An antibody Fv against a bacterial heavy metal-binding protein

The target, a bacterial heavy metal-binding protein, has this sequence: MITLNVVGMTCNHCVHSVTTALQAVAGVENVSVNLQDGRARVDGKADPQALVRAVEGEGYKAKVLESR

The starting antibody Fv has these heavy and light chains: VH: EVQLVESGGGLVQPGGSLRLSCAASGFTSDNSFVHWVRQAPGKGLEWVASIFLLVSVTSYADSVKGRFTISADTSKNTAYLQMNSLRAEDTAVYYCAREGDSSDSDPDLDFAMAYWGQGTLVTVSS VL: DIQMTQSPSSLSASVGDRVTITCRASQSIRKFLAWYQQKPGKAPKLLIYSASSLQSGVPSRFSGSRSGTDFTLTISSLQPEDFATYYCQQYASDIETFGQGTKVEIK

In silico complex, binder last:
């Protein structure tokens, strides 16, 4: 499981955009995005760099918090 | 101990070019943004550009888009600001800034500019 | 772009006074606001992040608070070393913005 810290999500449409972008990354199995804490949790064998790139491609800032 | 040192400032004519460097020591993570922030004499702080080192995603203030390019060489722990087509209004002290690498202690600090260099002066004048 | 409106532009206060500086965002930035202190000829120094979290090594007389899009930096008992200019900064967007600054003068 990889956890991303995401900044810039202000509404549910933002959460949907981030969720959709992460779901499209190769190797992703499950995505959970929480607006309140700004975290995206990703299950599967996806490249953390590709996940960050997908989130930042939607206009948000992201960092890898955890990759277990 | 994290330290940032800017260099490359100086006097340049309008239309000229200059390349600033921001050398870091004590940083070991590409999971970090580098920012350039400038301050014109007697004025407030103005964000200029940022790069996320891990994937080289960049962003720019409208005032510098198309003229400035931020880049980094992570093997040298150094970020750069290439400034082209310089104008008098680009005259400022240029600071580089970075977040701390704190993925396990306080992730909200990850996006605040916790570390700043001393600044380097760029003067654009005939 | 998110505009940050900071007030006052300057103030004078005595040692021991409670000082309040405010910053208003033009749209929601949630908690993603920082406060910086800058002394003449020096780089800015981070005081507060996430609206209310105190940076390591910053004296406890500094505090931050949020109400909606209104943010406040408070110095509970002003000290001589607190003479400086203070800036708010939003980091909720990839286009970052600072307030105009507040100069605090100590009489």
């Amino acid at each position: 499981m990889i956890t991303l810290n995401v900044v810039g999500m202000t509404c549910n449409h933002c959460v949907h955009s981030v969720t959709t972008a992460l779901q499209a990354v190769a190797g992703v199995e499950n995505v959970s995005v929480n607006l309140q804490d700004g975290r995206a949790r990703v299950d599967g064998k996806a490249d953390p760099q590709a996940l960050v790139r997908a989130v930042e491609g939607e206009g948000y800032k992201a960092k890898v918090l955890e990759s277990r | 101990e994290v330290q940032l040192v800017e260099s490359g400032g100086g006097l340049v004519q309008p239309g000229g070019s200059l390349r600033l460097s921001c050398a870091a020591s004590g940083f070991t993570s590409d999971n970090s943004f580098v920012h350039w922030v400038r301050q014109a004499p007697g004025k407030g702080l103005e964000w200029v550009a940022s790069i996320f080192l891990l994937v080289s995603v960049t962003s720019y203030a409208d005032s510098v888009k198309g003229r400035f390019t931020i880049s980094a060489d992570t093997s040298k722990n150094t970020a750069y600001l290439q400034m082209n087509s310089l104008r008098a209004e680009d005259t400022a002290v240029y600071y580089c800034a970075r977040e701390g690498d704190s993925s396990d202690s306080d992730p909200d600090l990850d996006f605040a500019m916790a570390y700043w260099g001393q600044g380097t002066l760029v003067t654009v004048s005939s | 772009d998110i505009q940050m409106t900071q007030s006052p532009s300057s103030l004078s206060a005595s040692v021991g006074d409670r000082v309040t500086i405010t910053c208003r965002a033009s749209q929601s930035i949630r908690k993603f606001l920082a406060w910086y202190q800058q002394k003449p000829g020096k780089a800015p120094k981070l005081l507060i992040y996430s609206a209310s979290s105190l940076q390591s090594g910053v004296p406890s007389r500094f505090s931050g608070s949020r109400s909606g899009t209104d943010f406040t930096l408070t110095i509970s008992s002003l000290q001589p070393e607190d003479f400086a200019t203070y800036y708010c900064q939003q980091y909720a967007s990839d286009i970052e913005t600072f307030g105009q600054g507040t100069k605090v003068e100590i009489k």

The site spans target strands bearing Asn5, Val7, Lys61 and Lys63, a helix bearing Gln49, Val52, Arg53 and Glu56, and neighbouring loops. Antibody residues are labelled heavy or light, and all others belong to the target. Numbering runs sequentially along each chain. Nothing here was measured: every structure and outcome is a computer prediction. The starting design is the first running best.

For the heavy F52L variant, predicted affinity holds about steady. Leucine in CDR-H2 lies against target Val52 and Lys63 as phenylalanine did, so the ring seems dispensable. Nearby, heavy Val55 and Val57 gain contacts while heavy Asn31 and Leu54 lose some. The running best is unchanged.

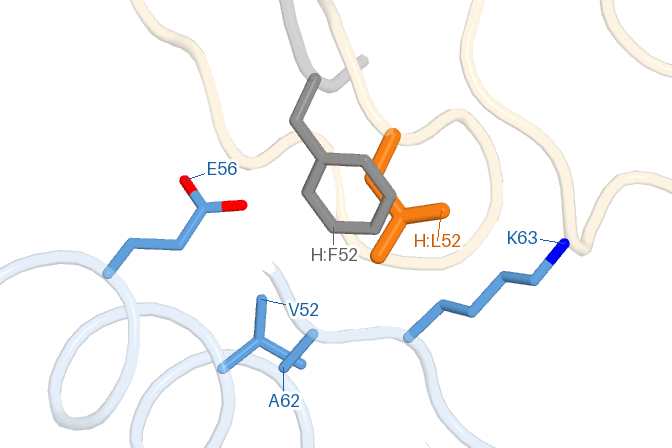
Heavy F52L beside target Val52, Glu56 and Lys63, with the old side chain gray, the new one orange and target residues blue. These views use one predicted model apiece and draw its polar contacts as dashes; only those that persist from model to model count as bonds in the text.

The predicted verdict on heavy F111D with light E96W is a loss, and both are dropped. Heavy Phe111 in CDR-H3 covers target Asn5, Val7, Lys61 and Lys63, while light Glu96 in CDR-L3 forms a salt bridge with Lys61. The variant cannot be placed reliably, but losing either the broad nonpolar surface or the charge pair could be costly.

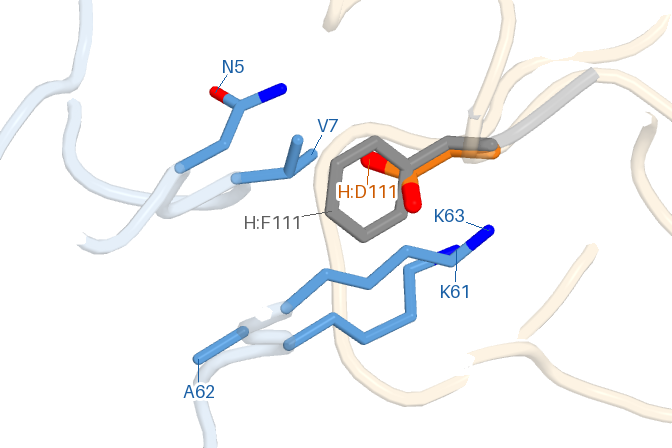
Heavy F111D, laid onto the earlier pose, near target Asn5, Val7, Lys61 and Lys63.

With heavy E99R and light F32N, the binder is expected to bind less tightly, so neither is kept. Heavy Glu99 in CDR-H3 pairs with target Lys63, and light Phe32 in CDR-L1 rests on Val7. The new geometry is uncertain. Arginine may repel the lysine, and asparagine offers the valine little nonpolar surface.

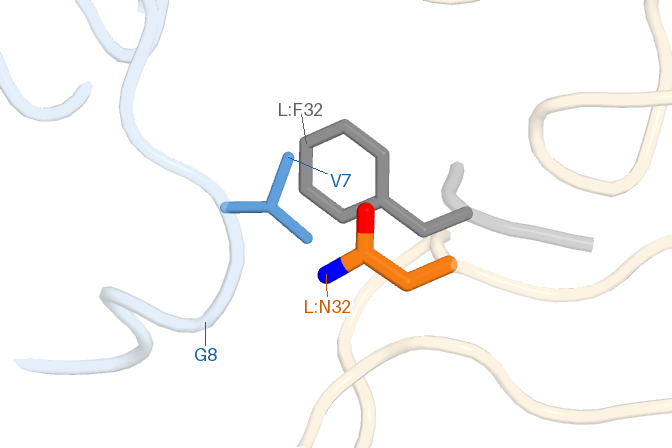
Light F32N near target Val7 and Gly8.

For heavy F33L, predicted affinity declines, and the phenylalanine stays. This CDR-H1 ring lies against target Lys61 and Lys63. A lysine has a long hydrocarbon stem beneath its charge, and a flat ring probably covers those stems better than leucine can, although the variant yields no dependable structure to confirm it.

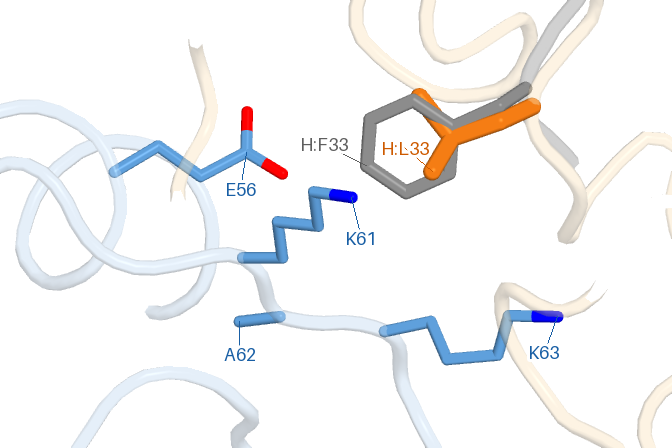
Heavy F33L among target Glu56, Lys61, Ala62 and Lys63.

The predicted verdict on light F32Y/E96D is neutral, leaving the running best in place. Light Tyr32 keeps the contact with target Val7 and reaches Gly8, the shorter light Asp96 still bridges to Lys61, and light Arg30 picks up Thr10. Preserving both the ring and the charge may explain why so little changes.

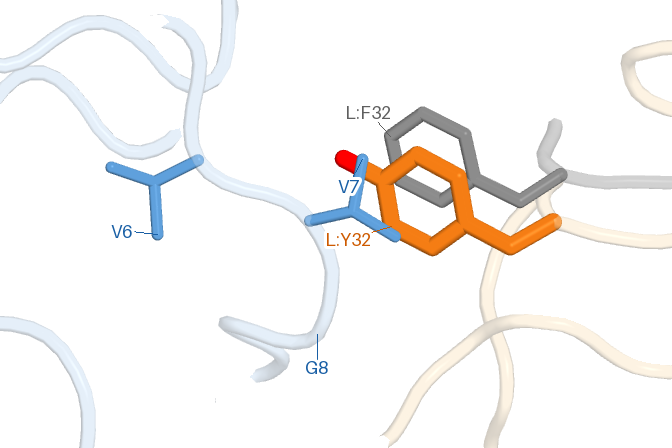
Light F32Y beside target Val6, Val7 and Gly8.

With heavy F52R/L54F, the binder is expected to bind about as tightly, and the pair is not adopted. The original CDR-H2 residues touch target Val52 and Lys63 from position 52 and Gln49 from position 54. Where their replacements sit is unclear, so contacts cannot explain the tie.

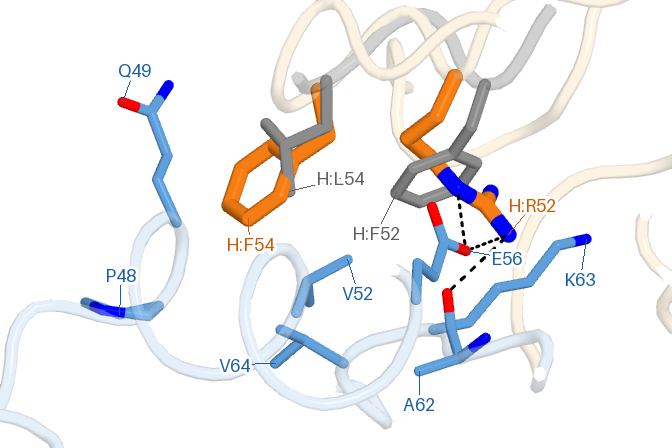
Heavy F52R/L54F near target Gln49, Val52, Glu56 and Lys63.

For heavy S32D/F33E with light F32D/E96Q, predicted affinity falls, and the set is discarded. Heavy Ser32 only grazes target Lys63, but the other substitutions remove the ring on the two lysines, the ring on Val7 and the salt bridge to Lys61. No trustworthy arrangement emerges. The added acids apparently cannot compensate, even beside lysines.

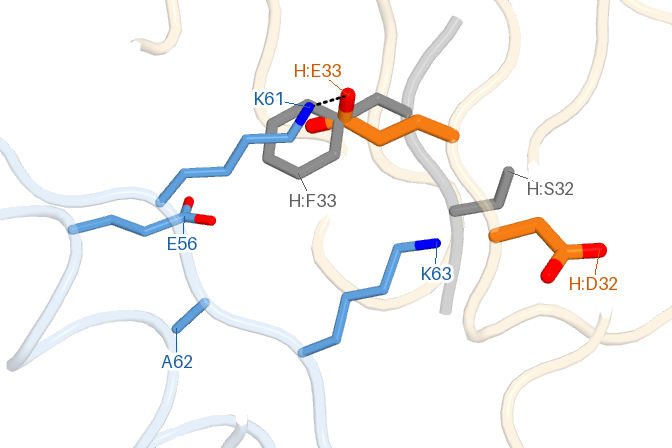
Heavy S32D/F33E near target Glu56, Lys61 and Lys63.

The predicted verdict on heavy P107A with light E96F is a loss, so the running best stands. Heavy Pro107 in CDR-H3 touches target Leu65 and hydrogen-bonds through its backbone to Asn5. Alanine may loosen that loop, while light Phe96 cannot form the Lys61 salt bridge. The modelled complex is too uncertain to separate these explanations.

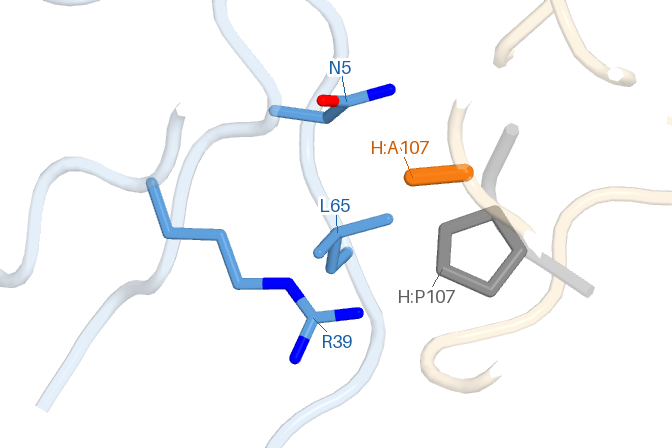
Heavy P107A near target Asn5, Arg39 and Leu65.

With heavy F52M/V55T, the binder is expected to bind more tightly, and this becomes the running best. Heavy Val55 touched target Gln49 and Arg53. Threonine, similar in size but carrying a hydroxyl, sits against Val52, Arg53 and Glu56, hydrogen-bonding to Glu56 and, through backbone, with Arg53. Heavy Met52 keeps Lys63 but leaves Val52, and heavy Pro107 loses Leu65. The new bonds to the helix are a plausible cause, though neither substitution is tested alone.

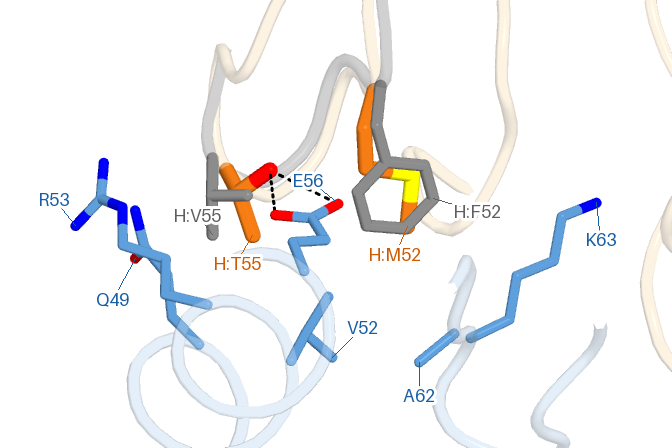
Heavy F52M/V55T beside target Val52, Arg53, Glu56 and Lys63.

For light D94I, predicted affinity improves greatly, and the substitution is carried forward. In the running best, this CDR-L3 aspartate only brushes target Lys61, whereas isoleucine settles against it. Light Glu96 already pairs with the lysine's charge, so covering its stem is probably worth more than a second, poorly engaged acid.

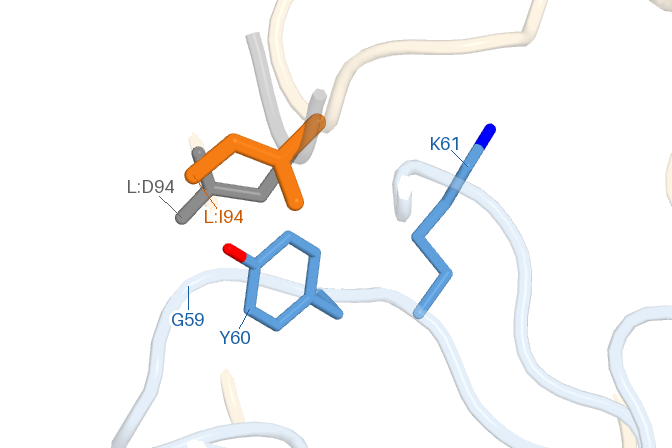
Light D94I beside target Gly59, Tyr60 and Lys61.

The predicted verdict on heavy V57S/S103Y is a gain, and both join the running best. In CDR-H2, heavy Ser57 replaces valine's nonpolar contact with target Glu56 by a hydrogen bond, a natural match for a carboxylate. In CDR-H3, heavy Ser103 skimmed Leu65, and tyrosine only skims Leu65 and Glu66. The serine's bond is the more evident explanation, but the two effects are not separated.

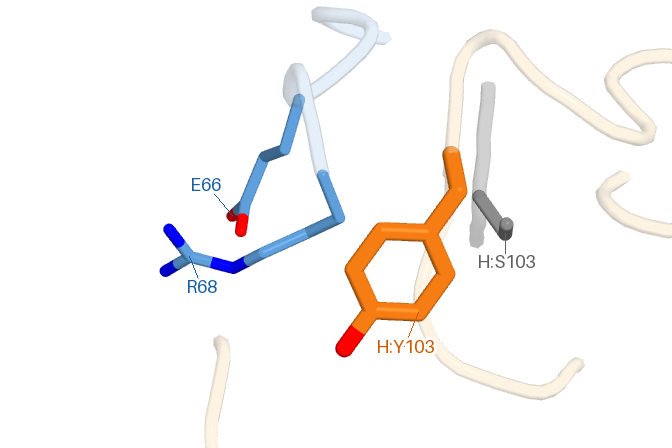
Heavy S103Y near target Glu66 and Arg68.

With heavy S32Y/T55E and light I94D/E96Y, the binder is expected to bind far less tightly, and none is retained. The variant has no reliable placement, so the reasons are inferred. Heavy Glu55 puts an acid where threonine bonded to the acidic target Glu56, and heavy Tyr32 adds bulk near Lys63. The light substitutions strip Lys61 of both its isoleucine cover and its salt bridge.

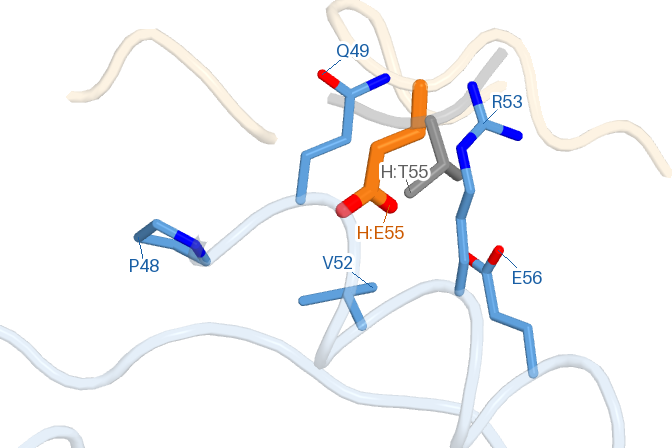
Heavy T55E, laid onto the earlier pose, near target Val52, Arg53 and Glu56.

For heavy Y103F/D104E/D110P with light S93L, predicted affinity declines, leaving the running best as it is. In CDR-H3, heavy Phe103 meets target Glu66 and Arg68, while heavy Glu104 trades aspartate's Arg39 salt bridge for backbone hydrogen bonds with Arg39 and Glu66. Heavy Pro110 gives up aspartate's bonds to Asn5 and Lys63, and heavy Phe111 slips off Lys61. Light Leu93 keeps serine's backbone bond to Lys61. The losses along the strands may outweigh the new peripheral contacts.

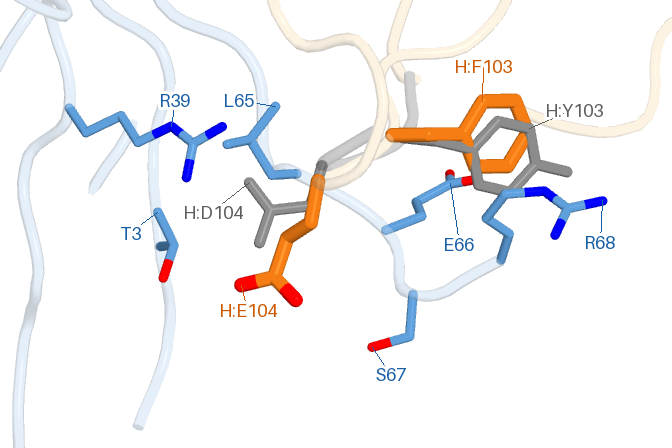
Heavy Y103F/D104E near target Arg39, Leu65, Glu66 and Arg68.

The predicted verdict on heavy F33Y/S102D with light F32Y/A92N is a gain, and all are carried forward. Heavy Tyr33 still covers target Lys61 and Lys63 and adds hydrogen bonds to Glu56 and the Ala62 backbone, while heavy Met52 gains contact with Glu56. Light Tyr32 stays on Val7. Heavy Asp102 and light Asn92, like their predecessors, make only glancing contacts, now with Arg68 and around Val7 respectively. The heavy Tyr33 hydroxyl is the likeliest contributor, though it is not isolated.

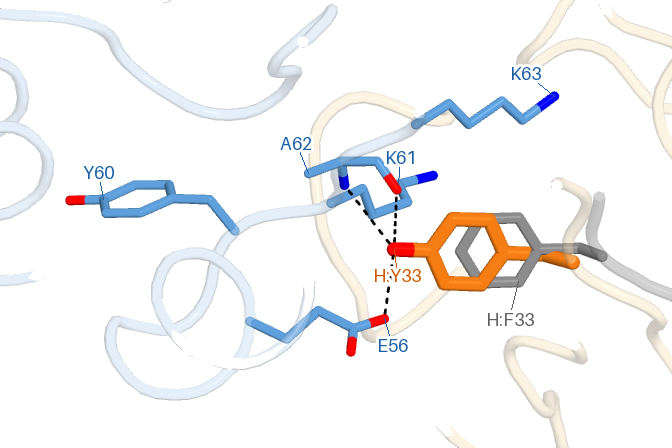
Heavy F33Y among target Glu56, Lys61, Ala62 and Lys63.

With heavy S105D/D110G, the binder is expected to bind about as tightly, and the running best is unchanged. Heavy Ser105 had no steady partner, whereas aspartate forms a salt bridge with target Arg68. Heavy Gly110 keeps the backbone bond to Lys63 but no longer rests against it, and heavy Asp102 gains contacts with Asn5 and Lys63. These changes may simply cancel.

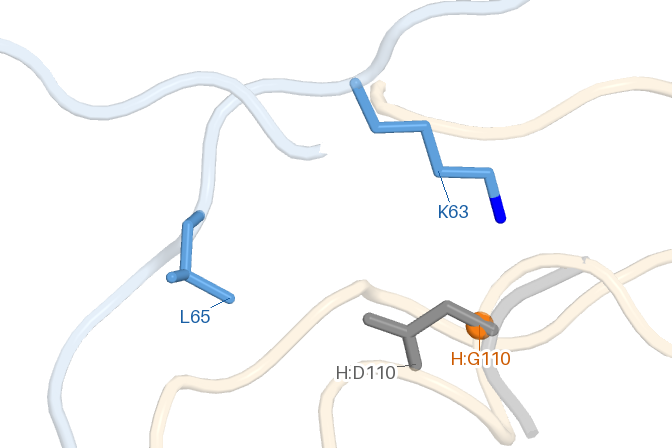
Heavy D110G near target Lys63 and Leu65.

For heavy Y33M/F111Y, predicted affinity drops, and neither is kept. Heavy Met33 loses tyrosine's hydrogen bonds and its contact with target Lys61, and only grazes Lys63. Heavy Met52 and Glu99 also lose close contacts. Heavy Tyr111 retains most of phenylalanine's contacts and adds hydrogen bonds to the backbone of Asn5, Ala62 and Lys63. As with leucine earlier, the missing ring at heavy 33 is a plausible cause.

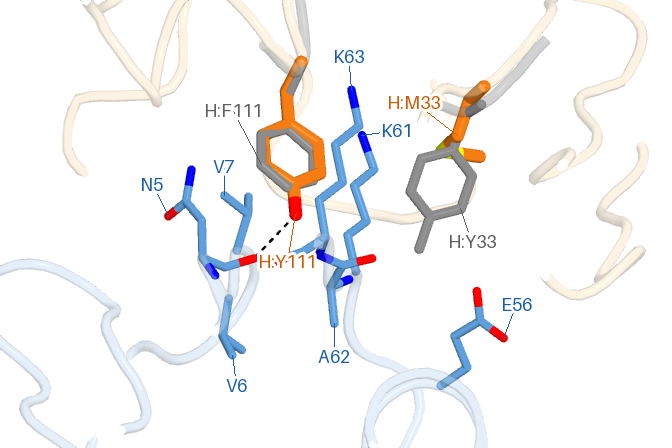
Heavy Y33M/F111Y among target Asn5, Val7, Glu56, Lys61 and Lys63.

The best design overall carries heavy F33Y/F52M/V55T/V57S/S102D/S103Y and light F32Y/A92N/D94I. It is predicted to bind far better than the start, with a confidently modelled interface.

Its sequences are: VH: EVQLVESGGGLVQPGGSLRLSCAASGFTSDNSYVHWVRQAPGKGLEWVASIMLLTSSTSYADSVKGRFTISADTSKNTAYLQMNSLRAEDTAVYYCAREGDDYDSDPDLDFAMAYWGQGTLVTVSS VL: DIQMTQSPSSLSASVGDRVTITCRASQSIRKYLAWYQQKPGKAPKLLIYSASSLQSGVPSRFSGSRSGTDFTLTISSLQPEDFATYYCQQYNSIIETFGQGTKVEIK

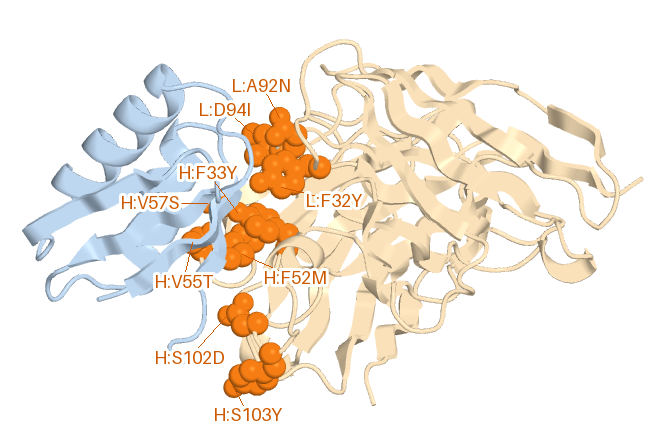
The final complex, with the target pale blue, the binder pale orange and side chains that differ from the start as orange spheres.

The predictions favor a binder that serves both parts of target Lys61 and Lys63. Their charges pair with acids at light 96 and heavy 99, while their stems lie against rings at heavy 33 and 111 and isoleucine at light 94. The clearest single-substitution evidence supports that isoleucine and the ring at heavy 33. On the helix, the favored designs offer Glu56 hydroxyls from heavy Tyr33, Thr55 and Ser57. An aromatic residue at light 32 covers Val7, and backbone hydrogen bonds from heavy 107 and 110 and light 91 and 93 hold the strands. Heavy 52 appears tolerant.

The predictions argue against aspartate at light 94 and against removing the ring at heavy 33. More tentatively, because these changes came in groups, they disfavor losing the acids at light 96 or heavy 99, putting small polar residues in place of the rings at heavy 111 or light 32, and setting an acid at heavy 55 beside Glu56.